The target is a YCII-related domain-containing protein from Microbacteriaceae, and the sequence used here may be a single domain of it. The binding site spans helices, strands and loops, mixing charged side chains with hydrophobic patches.

Target sequence: MKFMLTIYGNSEAWDALTAADIDERDRVHKAVHDELRASGELLASGELDNDVAKVVRTERGTVSVSDGPFTEAKEMVGGYYLVDCTSLDRAVEIAGRFTEAEYAPIEVRGLV

The binder is a nanobody (VHH), which starts as: EVQLVESGGGLVQAGGSLRLSCVASGIDIGSNRLAWYRQPPGNERDWVATISRRSTKYADSVKGRFTVSRDNAKNTLYLQMNSLEPEDTATYYCWDYMSAIWGQGTLVTVSS

The two are predicted to dock like this:
Amino acid sequence: MKFMLTIYGNSEAWDALTAADIDERDRVHKAVHDELRASGELLASGELDNDVAKVVRTERGTVSVSDGPFTEAKEMVGGYYLVDCTSLDRAVEIAGRFTEAEYAPIEVRGLV
Amino acid sequence: EVQLVESGGGLVQAGGSLRLSCVASGIDIGSNRLAWYRQPPGNERDWVATISRRSTKYADSVKGRFTVSRDNAKNTLYLQMNSLEPEDTATYYCWDYMSAIWGQGTLVTVSS
Repeated sequence: MKFMLTIYGNSEAWDALTAADIDERDRVHKAVHDELRASGELLASGELDNDVAKVVRTERGTVSVSDGPFTEAKEMVGGYYLVDCTSLDRAVEIAGRFTEAEYAPIEVRGLV
Repeated sequence: EVQLVESGGGLVQAGGSLRLSCVASGIDIGSNRLAWYRQPPGNERDWVATISRRSTKYADSVKGRFTVSRDNAKNTLYLQMNSLEPEDTATYYCWDYMSAIWGQGTLVTVSS
């Protein structure tokens, strides 16, 4: 089963990280990433550039384009993981292993 | 497929300057989160600096002396090291957060 893990960014949380926090976060990220690669569960990952974002709408045949991202929420999508694993419970377990979950939410969605 | 190759290390006297390069292949570094780490002889790898889309953070021990930058046209990360001290002697590694890949390292030796 395929799941999208969406990592939300928080600049205040990032600014508050200490050198030790950054070091631990990078080590944990590598360990989880290596495990998922070895098990075949990691399909893809990426960072999103919220400065390179457009919102496109069509109203009555007219296309309009505005700057993105699309949302008024405080937290913006900063990255993602695509995983192929046995269940939603496994996908939630994977999401909880990233230290980013301590600083900003990770959303787990199933893909069809 | 993803590779990071550091270069520019060498022997330098205290108070001197050195610029390290990290050339990426297999990825487009773009605005990705990239870091420099260093491993002093006989010690653990320590975080030095991180550059992201809108921010740069430095370890306290290098603030004001080291500057991280990138050149997307050359797909290259740089570390400019000024006012070098013997305590800066280490193998320097670049790190790409999203791919969880280290480079092979480049040795910097600062003599008194």

All structures and outcomes here are computed predictions, and real binding may differ. Residues are numbered sequentially along each chain, not by an antibody scheme. Each variant is made from, and compared with, the best design so far, called the template.

## Variant 1

Problem: What happens when the binder's CDR3 receives Y97S and S99T?

Solution: The pair is predicted to be strongly deleterious. In the template, Tyr97 rests against target Asp26 and His29 and hydrogen-bonds to His29 and Glu100, while Ser99 only grazes target His33. The variant has no reliable binding pose. Losing the ring's contacts may be responsible, but the two mutations cannot be separated.

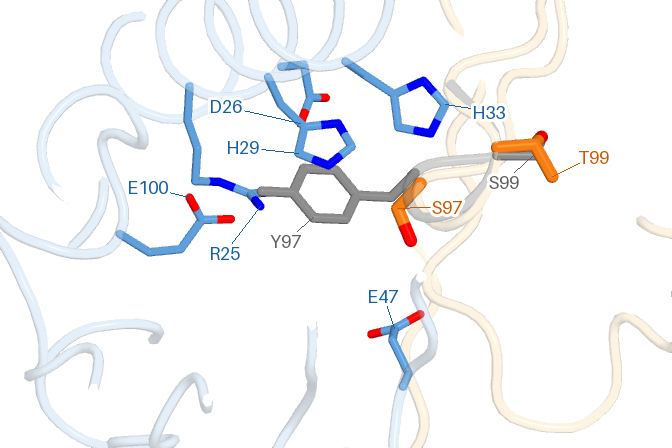
Y97S and S99T overlaid on the template's pose, with old side chains gray, new ones orange and target residues, including Asp26, His29 and Glu100, blue. In every panel, a dashed line is a polar contact in that particular model; the description keeps to bonds found in a majority of the models.

## Variant 2

Problem: How do S99Y and A100S, neighbours in CDR3, fare?

Solution: Together they are predicted to be strongly deleterious. Ala100 sits against target Lys30 and His33, and Ser99 hardly reaches that histidine. Added bulk or polarity may fit poorly here, though the complex is too uncertain to tell.

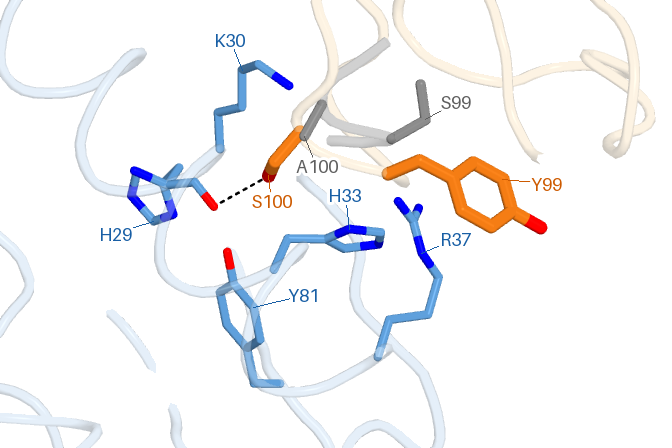
S99Y and A100S near target Lys30, His33 and Arg37.

## Variant 3

Problem: What does K57P do in CDR2?

Solution: A strongly deleterious effect is predicted. Lys57 hydrogen-bonds to the backbone of target Trp14, Asp15 and Leu17 and lies against Trp14 and Ile22. Proline cannot donate these bonds and also constrains the backbone, which probably explains why no dependable pose remains.

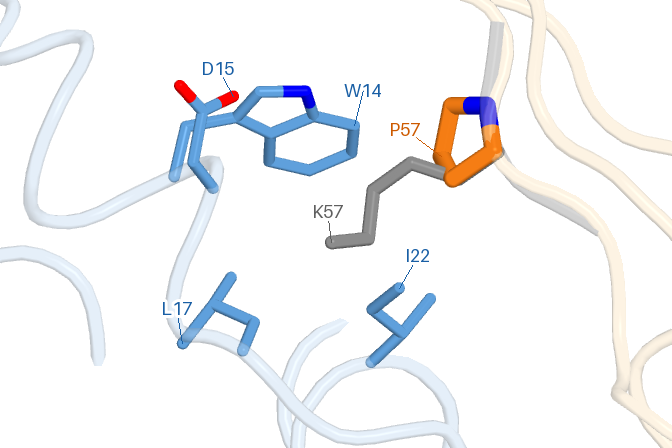
K57P overlaid on the template's pose beside target Trp14, Asp15, Leu17 and Ile22.

## Variant 4

Problem: What follows from S31N in CDR1 with T50I in CDR2?

Solution: The combination is predicted to be strongly deleterious. Ser31 brushes target Asp49, and Thr50 leans on target Trp14. Both replacements are larger, but the variant cannot be placed with confidence, so the cause is unresolved.

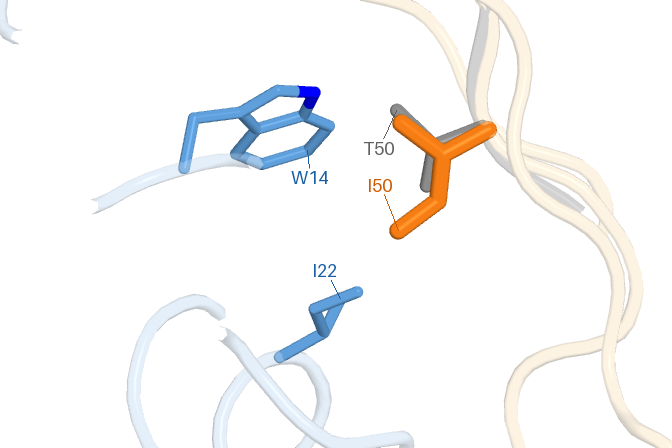
T50I overlaid on the template's pose near target Trp14 and Ile22.

## Variant 5

Problem: What is the effect of R33H in CDR1 with S99H in CDR3?

Solution: This pair is predicted to be beneficial, and both mutations enter the template. Binder Arg33 lies near target Arg25, another positive charge. The mostly uncharged histidine keeps the contact with target Trp14 and the backbone hydrogen bond to Glu47, and adds packing and another bond to Glu47.

Binder His99 bonds to the backbone of target Ser45 and touches Gly46. Nearby, Met98 trades packing against target Ser45 for Gly79 and Tyr80, and Tyr97 loses its backbone bond to target His29. Relief of charge repulsion plausibly helps, but neither mutation is tested alone.

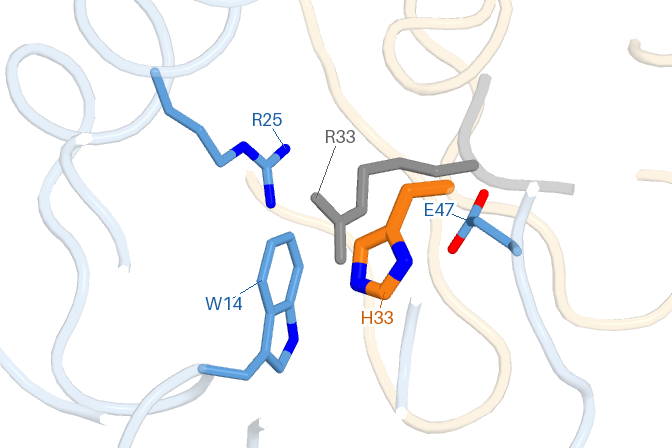
R33H with target Trp14, Arg25 and Glu47.

## Variant 6

Problem: How does the design respond to H99D in CDR3?

Solution: The mutation is predicted to be neutral, so His99 stays. Aspartate gives up the contacts with target Ser45 and Gly46 for a backbone hydrogen bond to Arg37, while binder Tyr97 gains bonds to target His29. These changes may offset each other, suggesting that histidine is not essential here.

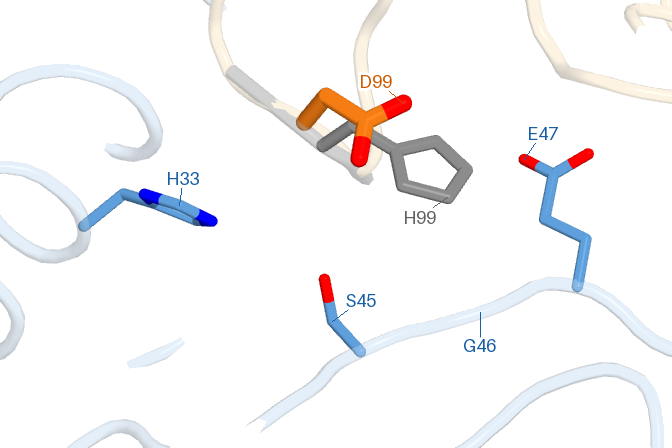
H99D near target His33, Ser45, Gly46 and Glu47.

## Variant 7

Problem: What does T50I in CDR2 do alone?

Solution: It is predicted to be deleterious, and Thr50 is retained. Isoleucine still meets target Trp14 and also reaches Ile22, so the contacts do not explain the decline. The smaller, more polar threonine may simply suit this space better.

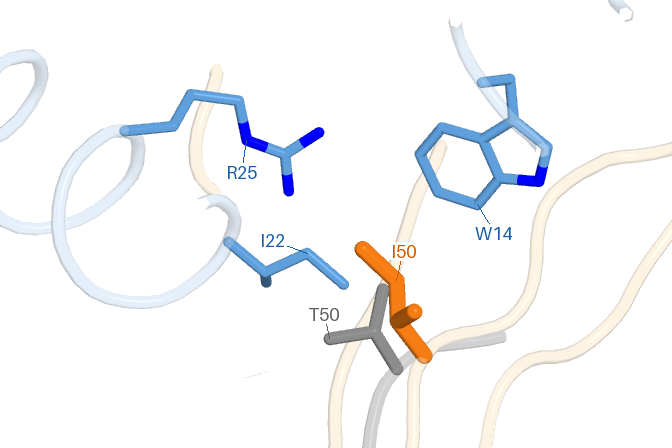
T50I beside target Trp14, Ile22 and Arg25.

## Variant 8

Problem: What comes of S55M in CDR2 with W95Y in CDR3?

Solution: The variant is predicted to be strongly deleterious. Ser55 hydrogen-bonds to target Trp14, and Trp95 covers target Asp26 and Lys30. Methionine lacks the hydroxyl and tyrosine offers a smaller ring, so either could account for the absence of a credible pose.

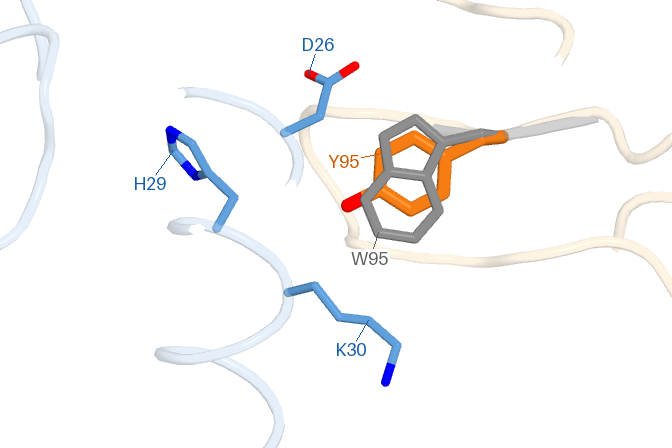
W95Y overlaid on the template's pose near target Asp26, His29 and Lys30.

## Variant 9

Problem: How do S52T in CDR2 and Y97N in CDR3 compare with the template?

Solution: They are predicted to be neutral and are not kept. Thr52 still touches target Trp14 but lacks serine's hydrogen bond to it. Asn97 contacts target Asp26 and His29, where tyrosine meets Arg25 and His29, and binder Trp102 loses touch with target Lys30. An aromatic ring at position 97 appears dispensable.

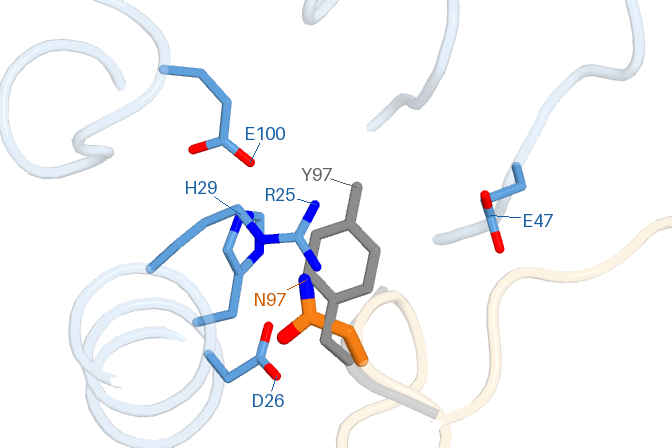
Y97N with target Arg25, Asp26 and His29.

## Variant 10

Problem: What happens with S55G and K57L, both in CDR2?

Solution: The predicted effect is strongly deleterious. The mutations remove the hydroxyl that bonds to target Trp14 and the amine that bonds to the backbone of target Asp15 and Leu17, and no trustworthy pose emerges. As with K57P, the missing lysine may be the cause, although S55G could contribute.

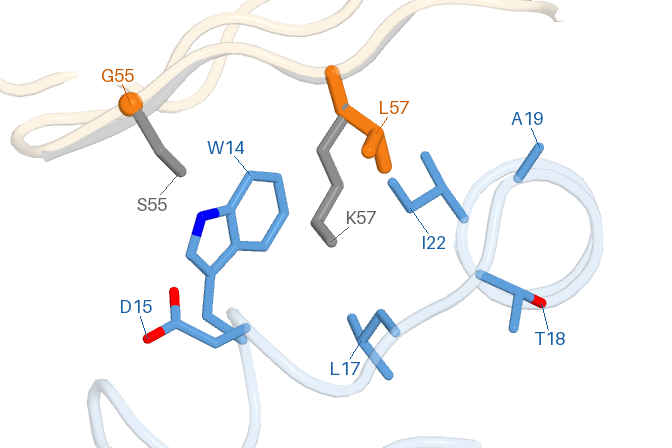
S55G and K57L overlaid on the template's pose near target Trp14, Asp15, Leu17 and Ile22.

## Variant 11

Problem: What does M98T change in CDR3?

Solution: It is predicted to be neutral, leaving the template as it is. Met98 reaches across target Ile7, His29, Gly46, Glu47 and Gly79 to Tyr81. Threonine retains only the Gly46 and Glu47 packing, but keeps the backbone bond to target Ser45 and adds a hydrogen bond to Glu47. Binder Tyr97 also gains bonds to target His29 and Thr99, so polar contacts may compensate for lost packing.

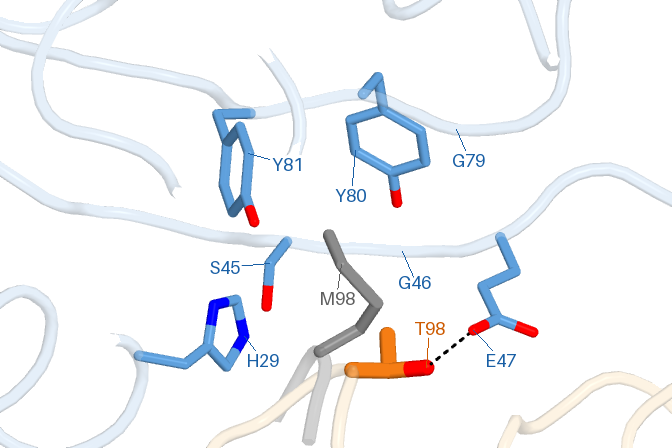
M98T among target Ser45, Gly46, Glu47 and Gly79.

## Variant 12

Problem: What results from Y97L and M98Y together in CDR3?

Solution: A beneficial effect is predicted, and both are carried forward. Leu97 keeps the contacts with target Arg25 and His29 and adds Asp26. Tyr98 lies against target His29, Gly46, Glu47 and Gly79, preserves the bond to Ser45 and gains a backbone-to-backbone hydrogen bond with Gly46.

Binder His33 shifts a bond from target Glu47 to Arg25, and binder His99 gains a backbone bond to target His33. The pair may seat CDR3 more snugly along the target strand, but the credit cannot be divided.

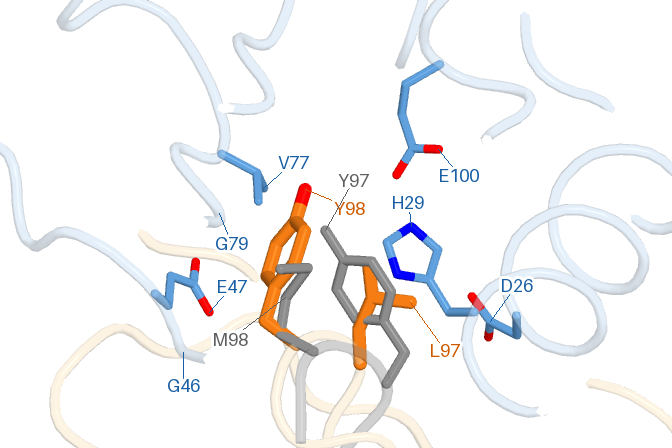
Y97L and M98Y with target Asp26, His29, Gly46, Glu47 and Gly79.

## Variant 13

Problem: How does R54F in CDR2 fare?

Solution: It is predicted to be beneficial and joins the template. Arg54 has no consistent partner at this stage, whereas phenylalanine settles against target Gly9, Asn10, Ser11 and Trp14. Binder Ser52 gains packing and a hydrogen bond with Trp14, while Arg53 loses contact with target Asp51. The ring probably helps by covering surface that the flexible, charged arginine leaves unused.

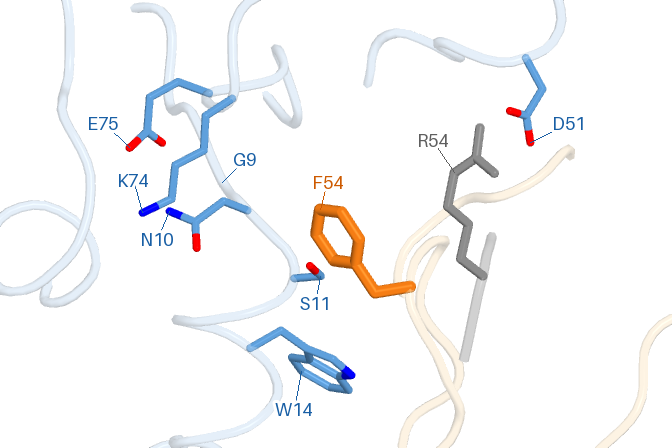
R54F beside target Gly9, Asn10, Ser11 and Trp14.

## Variant 14

Problem: What do R53F in CDR2 and L97S in CDR3 do?

Solution: They are predicted to be strongly deleterious. Arg53 lies against target Asn50 and Met76, and Leu97 against target Arg25, Asp26 and His29. The variant finds no convincing pose. Serine may be too short for position 97, but here, as in variant 1, a second mutation clouds the inference.

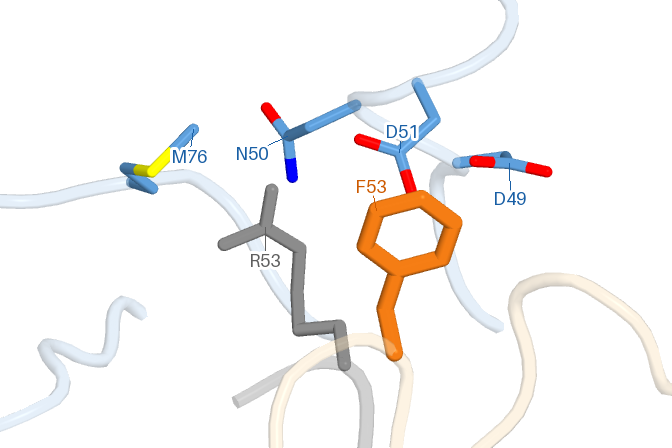
R53F overlaid on the template's pose near target Asp49, Asn50, Asp51 and Met76.

## Variant 15

Problem: What is the effect of L97F in CDR3?

Solution: This mutation is predicted to be deleterious, so Leu97 remains. Phenylalanine keeps leucine's partners, reaches target Glu100 and adds a backbone bond to His29. However, neighbouring Tyr98 loses its packing against target His29 and its backbone pairing with Gly46. The larger ring seems to gain contacts at its neighbour's expense.

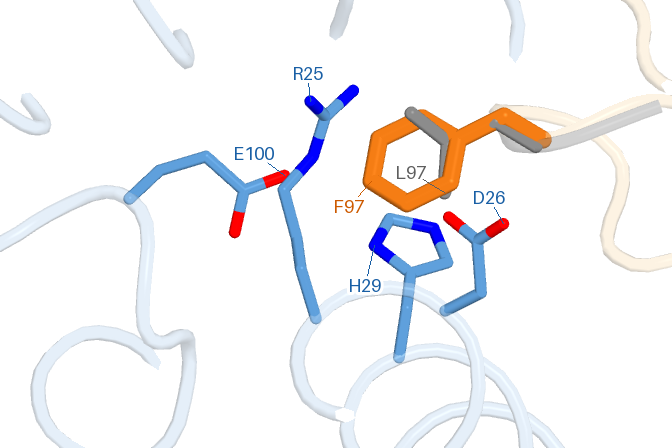
L97F with target Arg25, Asp26, His29 and Glu100.

## Variant 16

Problem: What follows from S55P in CDR2 with Y98M in CDR3?

Solution: The pair is predicted to be neutral and is not adopted. Pro55 hydrogen-bonds to target Trp14 through its backbone, although binder Ser52 loses its hold on that residue. Met98 lacks the backbone pairing with target Gly46 but reaches Tyr80 and Tyr81. Neither Ser55 nor Tyr98 therefore appears indispensable.

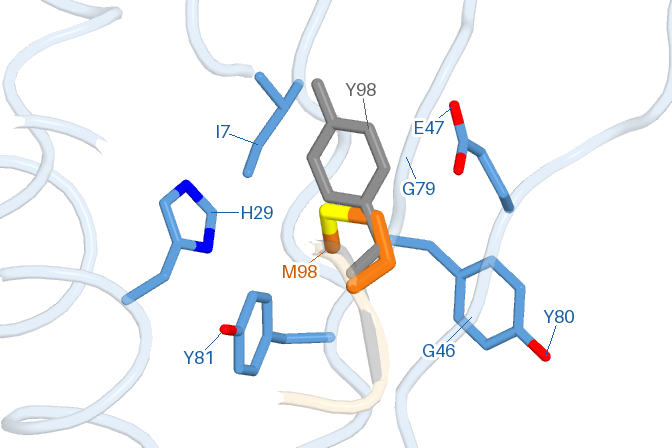
Y98M among target Ile7, His29, Gly46, Tyr80 and Tyr81.

## Variant 17

Problem: How does the design respond to T50I and F54R in CDR2?

Solution: The outcome is predicted to be deleterious, and the template stands. Ile50 again adds contact with target Ile22, while Arg54 abandons the patch around target Gly9 and Trp14. Binder Asp46 also comes near the like-charged target Asp23. Variants 7 and 13 suggest that both mutations contribute.

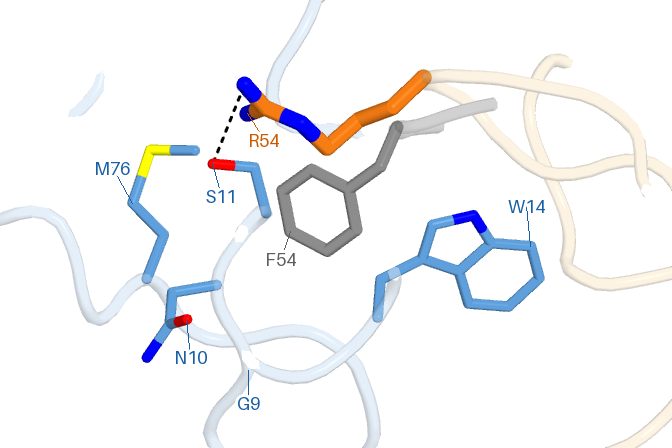
F54R near target Gly9, Asn10, Ser11 and Trp14.

## The final design

The best design carries R33H, R54F, Y97L, M98Y and S99H. It is predicted to be far better than the start, with a confidently modelled interface.

Final sequence: EVQLVESGGGLVQAGGSLRLSCVASGIDIGSNHLAWYRQPPGNERDWVATISRFSTKYADSVKGRFTVSRDNAKNTLYLQMNSLEPEDTATYYCWDLYHAIWGQGTLVTVSS

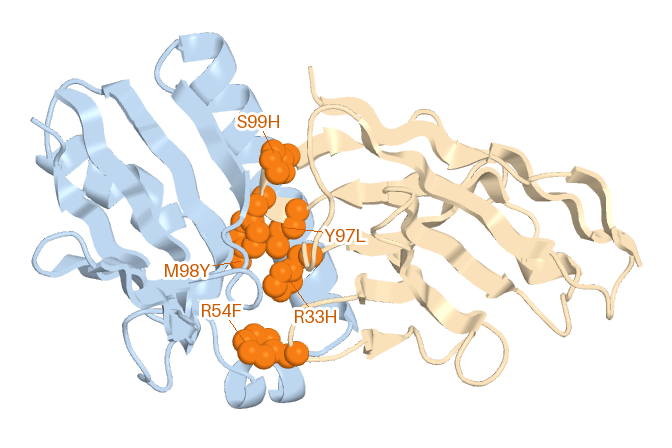
The whole final complex, with the target pale blue, the binder pale orange and side chains that differ from the start as orange spheres.

## What this target wants

Around target Trp14, the predictions favor a CDR2 that combines packing with hydrogen bonds: an aromatic Phe54, a compact Thr50, small residues at 52 and 55, and Lys57 reaching the target backbone. In CDR1, they favor His33 beside target Glu47, possibly because it avoids a positive charge near target Arg25.

In CDR3, they favor a medium-sized leucine at 97 against the helix bearing target Asp26 and His29, and a residue at 98 whose backbone bonds to target Ser45. Tyrosine, methionine and threonine all manage this, and position 99 accepts histidine or aspartate. Binder Tyr37, Trp47, Trp95, Ala100 and Trp102 complete the modelled contact with the target's helices, though none is tested alone.

The predictions argue against replacing Lys57, putting isoleucine at 50 or phenylalanine at 97, and, less certainly, shrinking 97 to serine. Added contacts are not enough in themselves: a new ring is favored where it covers unused target surface, and disfavored where it appears to unsettle a neighbour's backbone hydrogen bond.